Mutating a minibinder against a cyanobacterial Smc protein

The target was chromosome partition protein Smc from Cyanophyceae, possibly a single domain of it.

Target sequence: MQDADMFILPSYYENFGIAVAEAMATGTPVIISEGVYIWPDVKNYDAGWVTTLDVDALTQAIETAILSPEIREERGKNAYQLVKDKYSWSAIAQQVIEAYHNLNN

Starting binder: SEEEENRKMYNIILRFYERLKEDFGQRIRKAREEGDLERAKKLEREFEEGERNFVEALKRLSKKSERIHRVIMKFLRDNGLLHLFNQ

Predicted complex (target, then binder):
Amino acid sequence: MQDADMFILPSYYENFGIAVAEAMATGTPVIISEGVYIWPDVKNYDAGWVTTLDVDALTQAIETAILSPEIREERGKNAYQLVKDKYSWSAIAQQVIEAYHNLNN
Amino acid sequence: SEEEENRKMYNIILRFYERLKEDFGQRIRKAREEGDLERAKKLEREFEEGERNFVEALKRLSKKSERIHRVIMKFLRDNGLLHLFNQ
């Protein structure tokens, strides 16, 4: 029974977010820290939870993860949309094009 | 079913803890391999604090119902964390 209800990476992780992006591509919401470089996108799309390791933040993140299947489902849909918008092959190609444009400045 | 929900709850809690250990373990090992013993010590303290906070969060959640309490206590026993629950 692995239809992952959540993908969790609660601490600093300097390697990139392929695993996080792969989880989101399946409609899986994420719990991540601000050490995961895509955290602003996750927050802005409501695609999961961005948490710290203090007690209040952990309590909230774990509570919703274990007790709120509707929120998990909604944020999973948002996570899928985030991947389509920013982390698909065509979205990545567009970001590379934009980076070239900005380098001319 | 209640049994399936208990399993989902247990697994979410377990995955959280496993990822916390894995991330800090890799970062501590890297710091030690690079000879940065002061960073390794800071990371060890941060892990210990994060582990305590994780257990305290579980303690708060365990008060919500007897079912949640039983799942959390089983998790704490299985992973050698009961000593932190009593702090």

Every structure and binding outcome described here was computed, and none was measured.

1. We began with I12Y/R19D/R27K in the binder's first helix. Ile12 lay against the target's Ala65 and Ile66, Arg19 against its Phe7, and Arg27 against its Tyr12. Predicted affinity decreased sharply. The binder shifted, its new tyrosine hydrogen-bonded to target Asp5, and its Phe16 left target Ile62. No single mutation could be blamed, and the starting design remained the current lead.

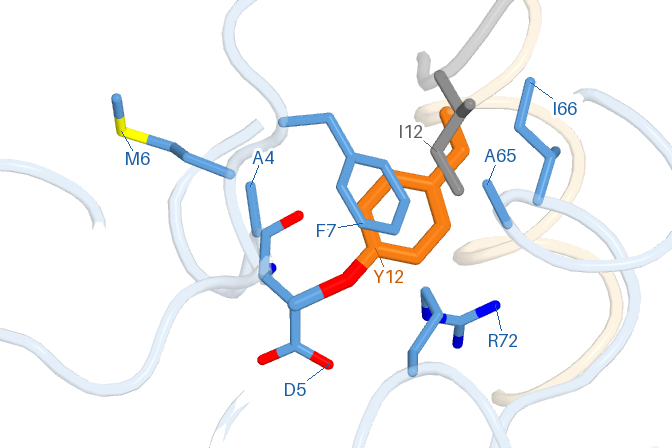
I12Y near target Ala65, Ile66 and Arg72, with the old side chain gray, the new one orange and target residues blue. These views use one predicted model apiece and draw its polar contacts as dashes; the text counts only contacts that most of the models share.

2. Next came A57Q in the second helix, where the alanine rested on target Leu58 and Thr59. This was predicted to weaken binding greatly, leaving no reliable bound arrangement. Glutamine probably needed more room than a methyl group's niche offered.

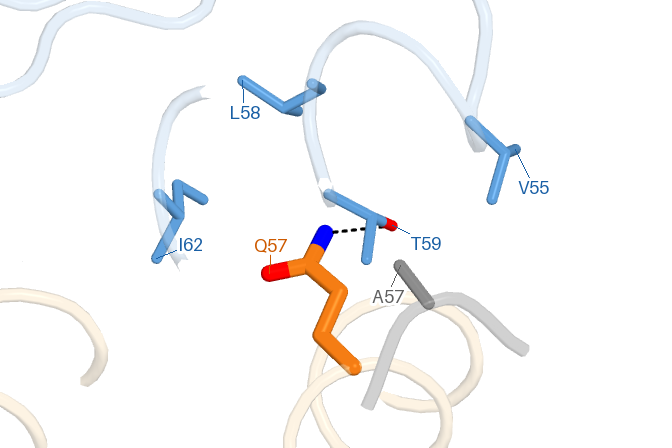
A57Q beside target Leu58 and Thr59.

3. I13T changed a first-helix residue that only grazed target Ile62 and Ile66. The design came out far behind in the prediction and could not be placed with confidence. Such light contacts hardly explained that; perhaps the smaller, polar threonine unsettled the binder's own core.

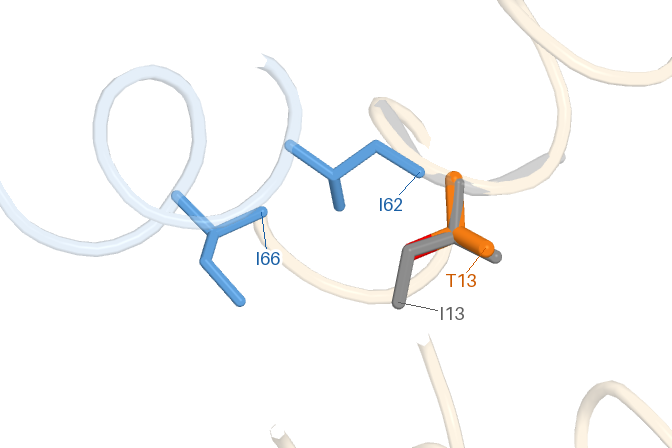
I13T overlaid on the earlier pose, near target Ile62 and Ile66.

4. F24T removed a first-helix ring that leaned on target Leu53. Predicted affinity was essentially unchanged, so the mutation was not kept. Threonine just brushed target Tyr13, while binder Glu5 gained a salt bridge to target Arg72, possibly offsetting lost packing.

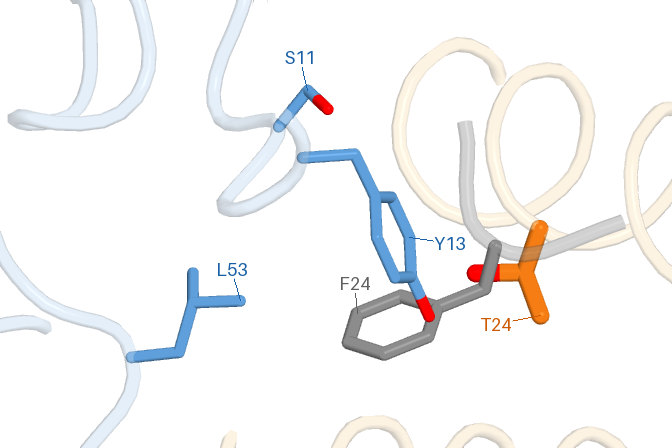
F24T with target Tyr13 and Leu53.

5. Position 12, whose isoleucine met target Ala65 and Ile66, was then mutated alone, as I12L. This was predicted to strengthen binding, and it became the current lead. Leucine touched target Met6 and Ile66, and binder Phe16 traded target Ile62 for Ile31. Moving the side chain's branch outward may have improved the fit while preserving its hydrophobic character.

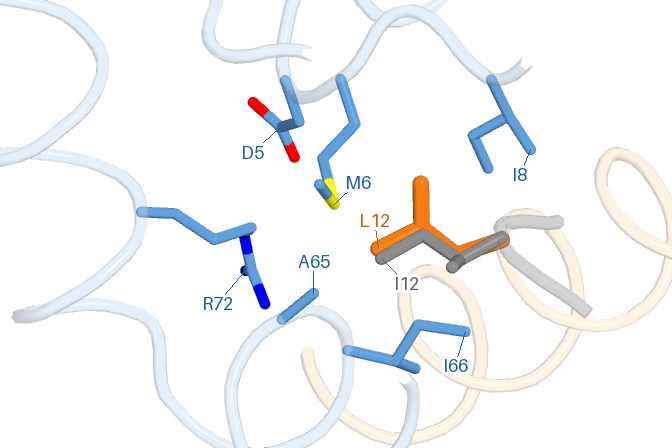
I12L among target Met6, Ala65 and Ile66.

6. A57W put tryptophan where alanine met target Leu58 and Thr59. The calculation strongly disfavored it and found no dependable pose. The large ring probably held the second helix away from the target.

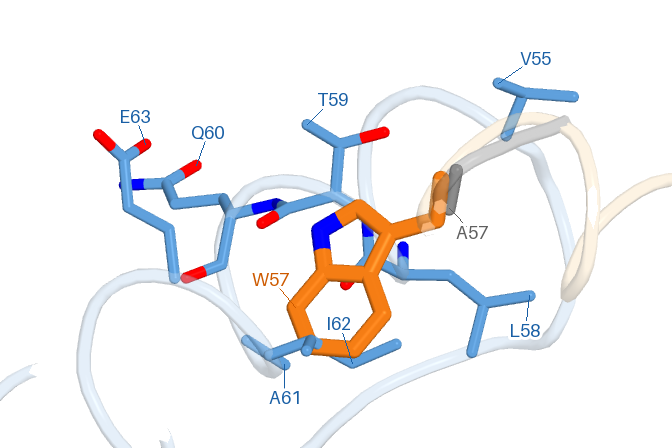
A57W overlaid on the earlier pose, facing target Leu58, Thr59 and Ile62.

7. Q26I replaced a first-helix glutamine that skimmed target Tyr13. The design came out level in the prediction and was set aside. Isoleucine made no lasting contact, suggesting that this position contributed little in that pose.

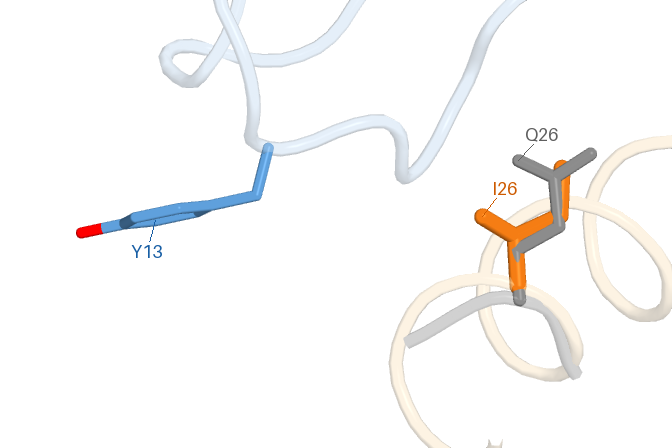
Q26I near target Tyr13.

8. In the second helix, R60L removed an arginine that lay on target Val55 and formed a salt bridge with Asp56. Predicted affinity held steady, and the current lead stayed. Leucine only grazed target Val55 and Thr59, so the bridge appeared dispensable, as exposed ion pairs often are.

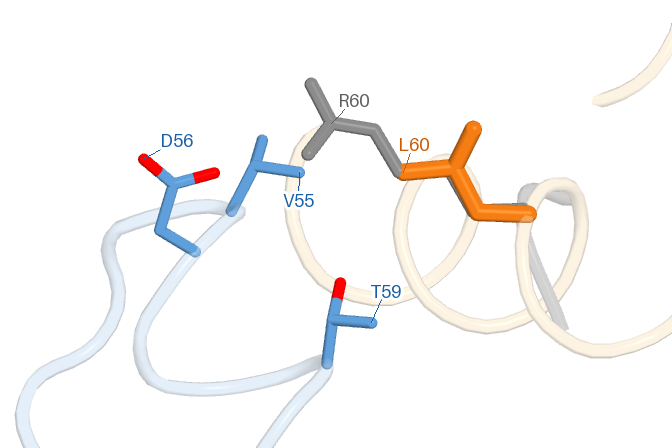
R60L with target Val55, Asp56 and Thr59.

9. R27T shortened the first-helix side chain resting on target Tyr12. It was expected to reduce affinity and was dropped. Threonine merely brushed target Tyr13. Binder Asp23 and Phe24 picked up contacts with Tyr12, but these apparently did not make up for the long arginine.

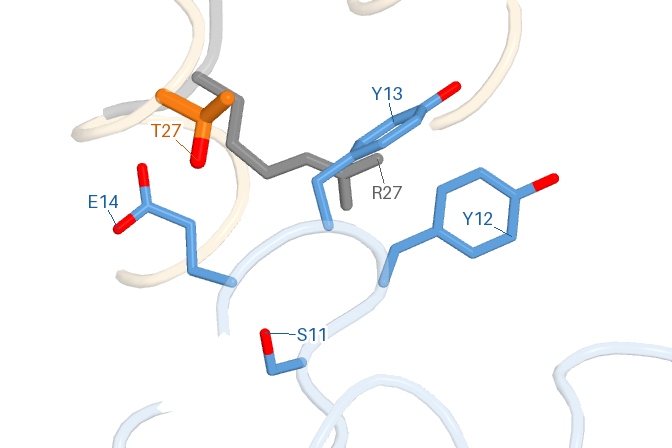
R27T beside target Tyr12 and Tyr13.

10. R19V altered an arginine that now hydrogen-bonded to the backbone of target Ile8. Predicted affinity increased, and this design became the current lead. The binder shifted, setting valine against target Val20 and Val36 and bringing binder Phe16 to target Ile32. A compact, uncharged residue probably let the first helix settle onto this hydrophobic patch.

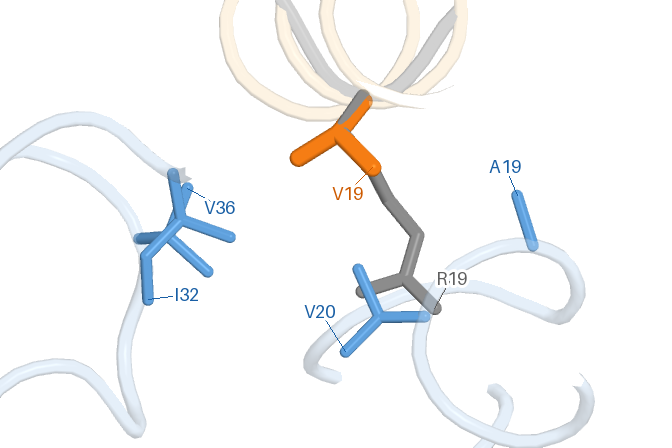
R19V near target Val20 and Val36, with the old binder overlaid on the new pose.

11. E22L/Q26Y/A57Y spanned both interface helices. Glu22 skimmed the target from Phe16 to Ala19, Gln26 hydrogen-bonded to the backbone of target Glu14, and Ala57 sat on target Leu58 and Thr59. The combination fell far behind in the prediction, with no trustworthy pose. Crowding at position 57 was a plausible cause, though it was not isolated.

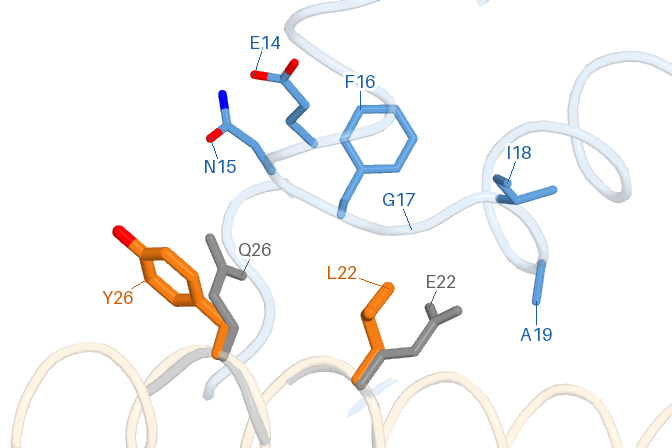
E22L and Q26Y overlaid on the earlier pose, along target Glu14 to Ala19.

12. I13L revisited the isoleucine lightly touching target Ile62. The calculation showed no real preference, and the current lead stood. Leucine kept that faint contact. Taken with the threonine result, this suggested that hydrophobic bulk mattered here more than exact shape.

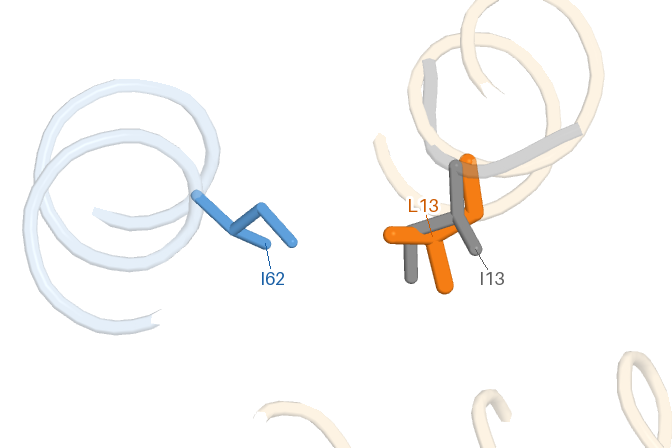
I13L next to target Ile62.

13. In E5M/M9W/A57H, the outgoing Glu5 had paired with target Arg72, Met9 had covered target Ile66, and Ala57 had met target Leu58 and Thr59. Binding was predicted to weaken severely, and no convincing complex emerged. Histidine may have crowded position 57, but the lost salt bridge or bulky tryptophan could also have contributed.

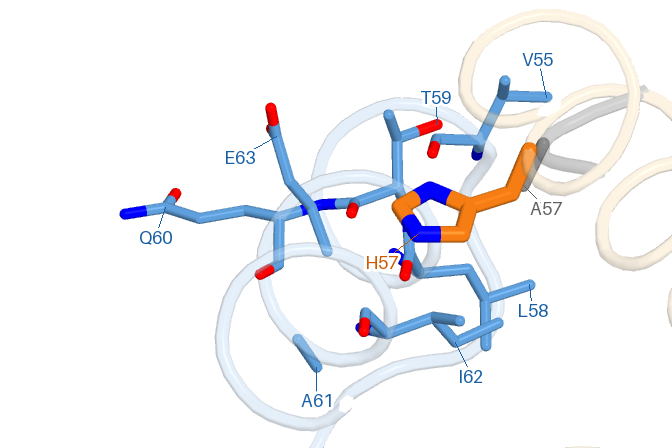
A57H overlaid on the earlier pose, near target Leu58 and Thr59.

14. E18Q/F54M/K64R followed. Glu18 brushed target Ala19, Phe54 lay on target Ile62, and Lys64 formed a salt bridge with target Glu63. Predicted affinity stayed about the same, and none of these was retained. Glutamine still brushed Ala19, methionine grazed target Leu58, and arginine kept the bridge. Broadly similar chemistry probably made the set tolerable.

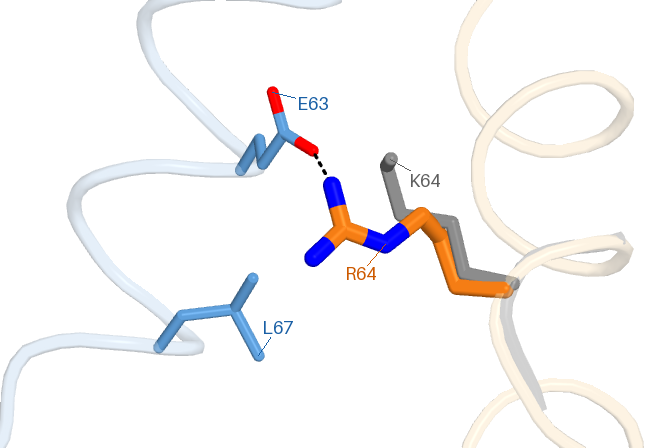
K64R with target Glu63 and Leu67.

15. K8F/F16I/E22S fell within the first helix. Lys8 grazed target Arg72, Phe16 nestled among target Ile31, Ile32 and Leu58, and Glu22 skimmed the target stretch around Gly17. A large decrease in affinity was predicted. The new Phe8 lay against Arg72 and serine scarcely reached Gly17, while Ile16 touched Ile31 and Ile62 but missed Ile32 and Leu58. Losing the ring may have underfilled that pocket, although the other mutations could share the blame.

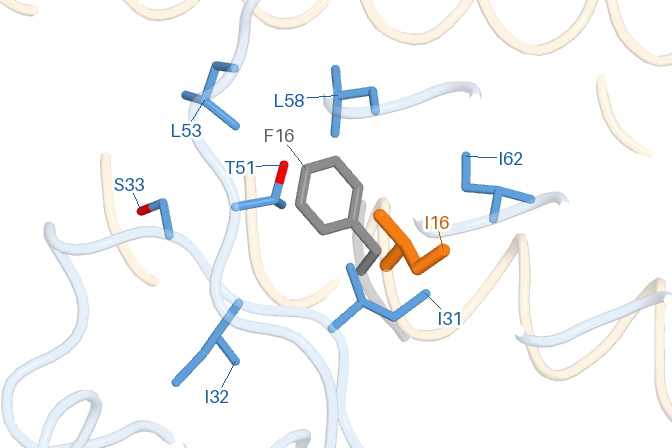
F16I among target Ile31, Ile32, Leu58 and Ile62.

16. D23E lengthened a first-helix acid that rested on target Val36. The prediction was a tie, so aspartate stayed. Glutamate hydrogen-bonded to target Ser33 and touched Gly35 and Val36, but binder Val19 lost Val36, perhaps cancelling the gain.

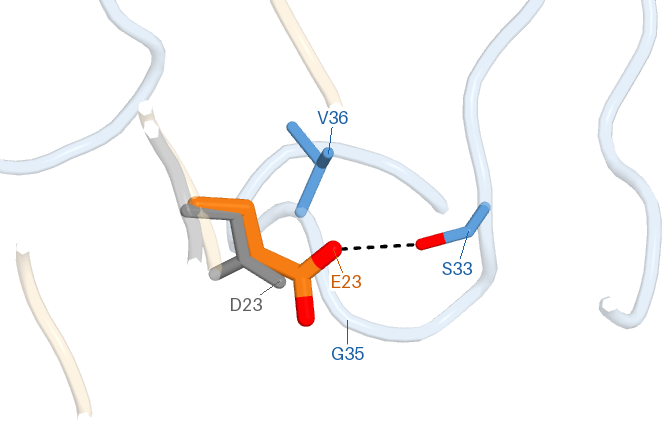
D23E with target Ser33, Gly35 and Val36.

17. N11K/R15V/V19G reshaped the middle of the first helix. Asn11 had no lasting target contact, Arg15 lay on target Ala23, and Val19 met target Val20 and Val36. Together they were expected to enhance affinity, giving a new current lead. Lys11 reached target Ala23 and Thr28, Val15 fitted against Val20, Ala23 and Val30, and Gly19 only brushed valine's former partners. Binder Leu12 also gained target Pro29 and Ile31. Smaller residues at 15 and 19 may have allowed a closer approach, but individual contributions were unresolved.

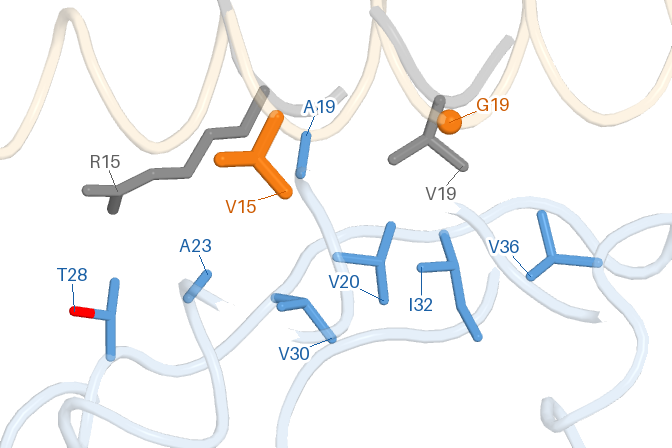
R15V and V19G facing target Val20, Ala23, Val30 and Val36.

18. A57L placed leucine where alanine still sat on target Leu58 and Thr59. The design was heavily disfavored by the calculation and had no credible pose. Even an aliphatic replacement failed, pointing to size as the likely limit.

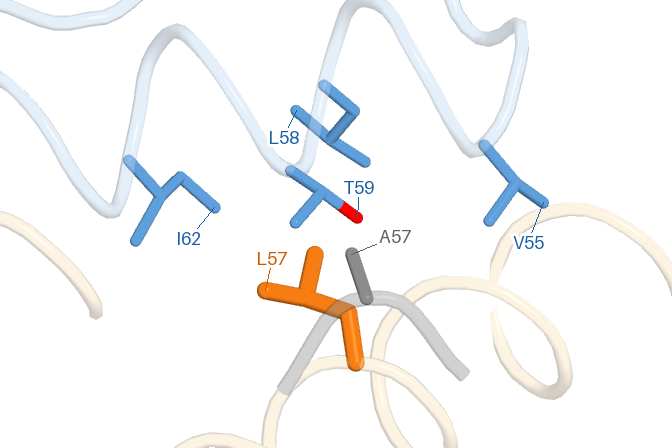
A57L beside target Leu58, Thr59 and Ile62.

The best design overall was number 17. It carried N11K/I12L/R15V/R19G relative to the start and came out far ahead of it in the prediction, with a confidently modelled interface.

Final binder: SEEEENRKMYKLILVFYEGLKEDFGQRIRKAREEGDLERAKKLEREFEEGERNFVEALKRLSKKSERIHRVIMKFLRDNGLLHLFNQ

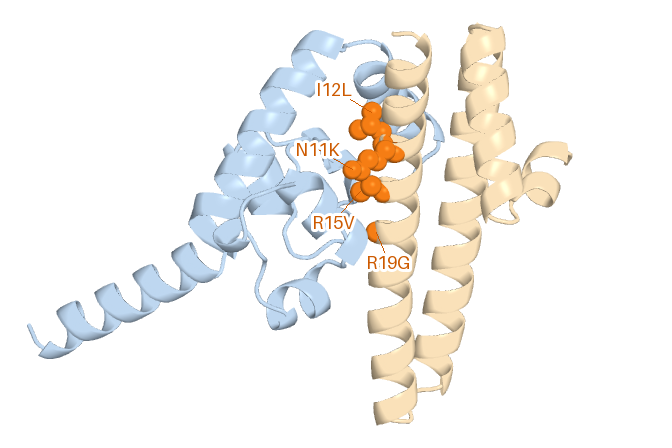
The final complex, with the target pale blue, the binder pale orange and side chains that differ from the start as orange spheres.

What the predictions favored against this target was a close hydrophobic fit by two helices. On the binder's first helix, that meant leucine at 12 against target Pro29, Ile31 and Ala65, valine at 15 against Val20, Ala23 and Val30, and a small uncharged residue at 19, though Val15 and Gly19 were tested only together with Lys11. Binder Phe16 filled the space among target Ile31, Ile32, Leu53 and Leu58 and appeared worth preserving. On the second helix, the calculations favored alanine at 57, with Leu61 nearby covering target Thr59, Ile62 and Glu63.

Salt bridges from binder Glu5, Arg60 and Lys64 to target Arg72, Asp56 and Glu63 bordered this surface, although Arg60 could be replaced at no evident predicted cost. The predictions argued against threonine at 13, against threonine at 27 in the earlier pose, and most consistently against anything larger than alanine at 57.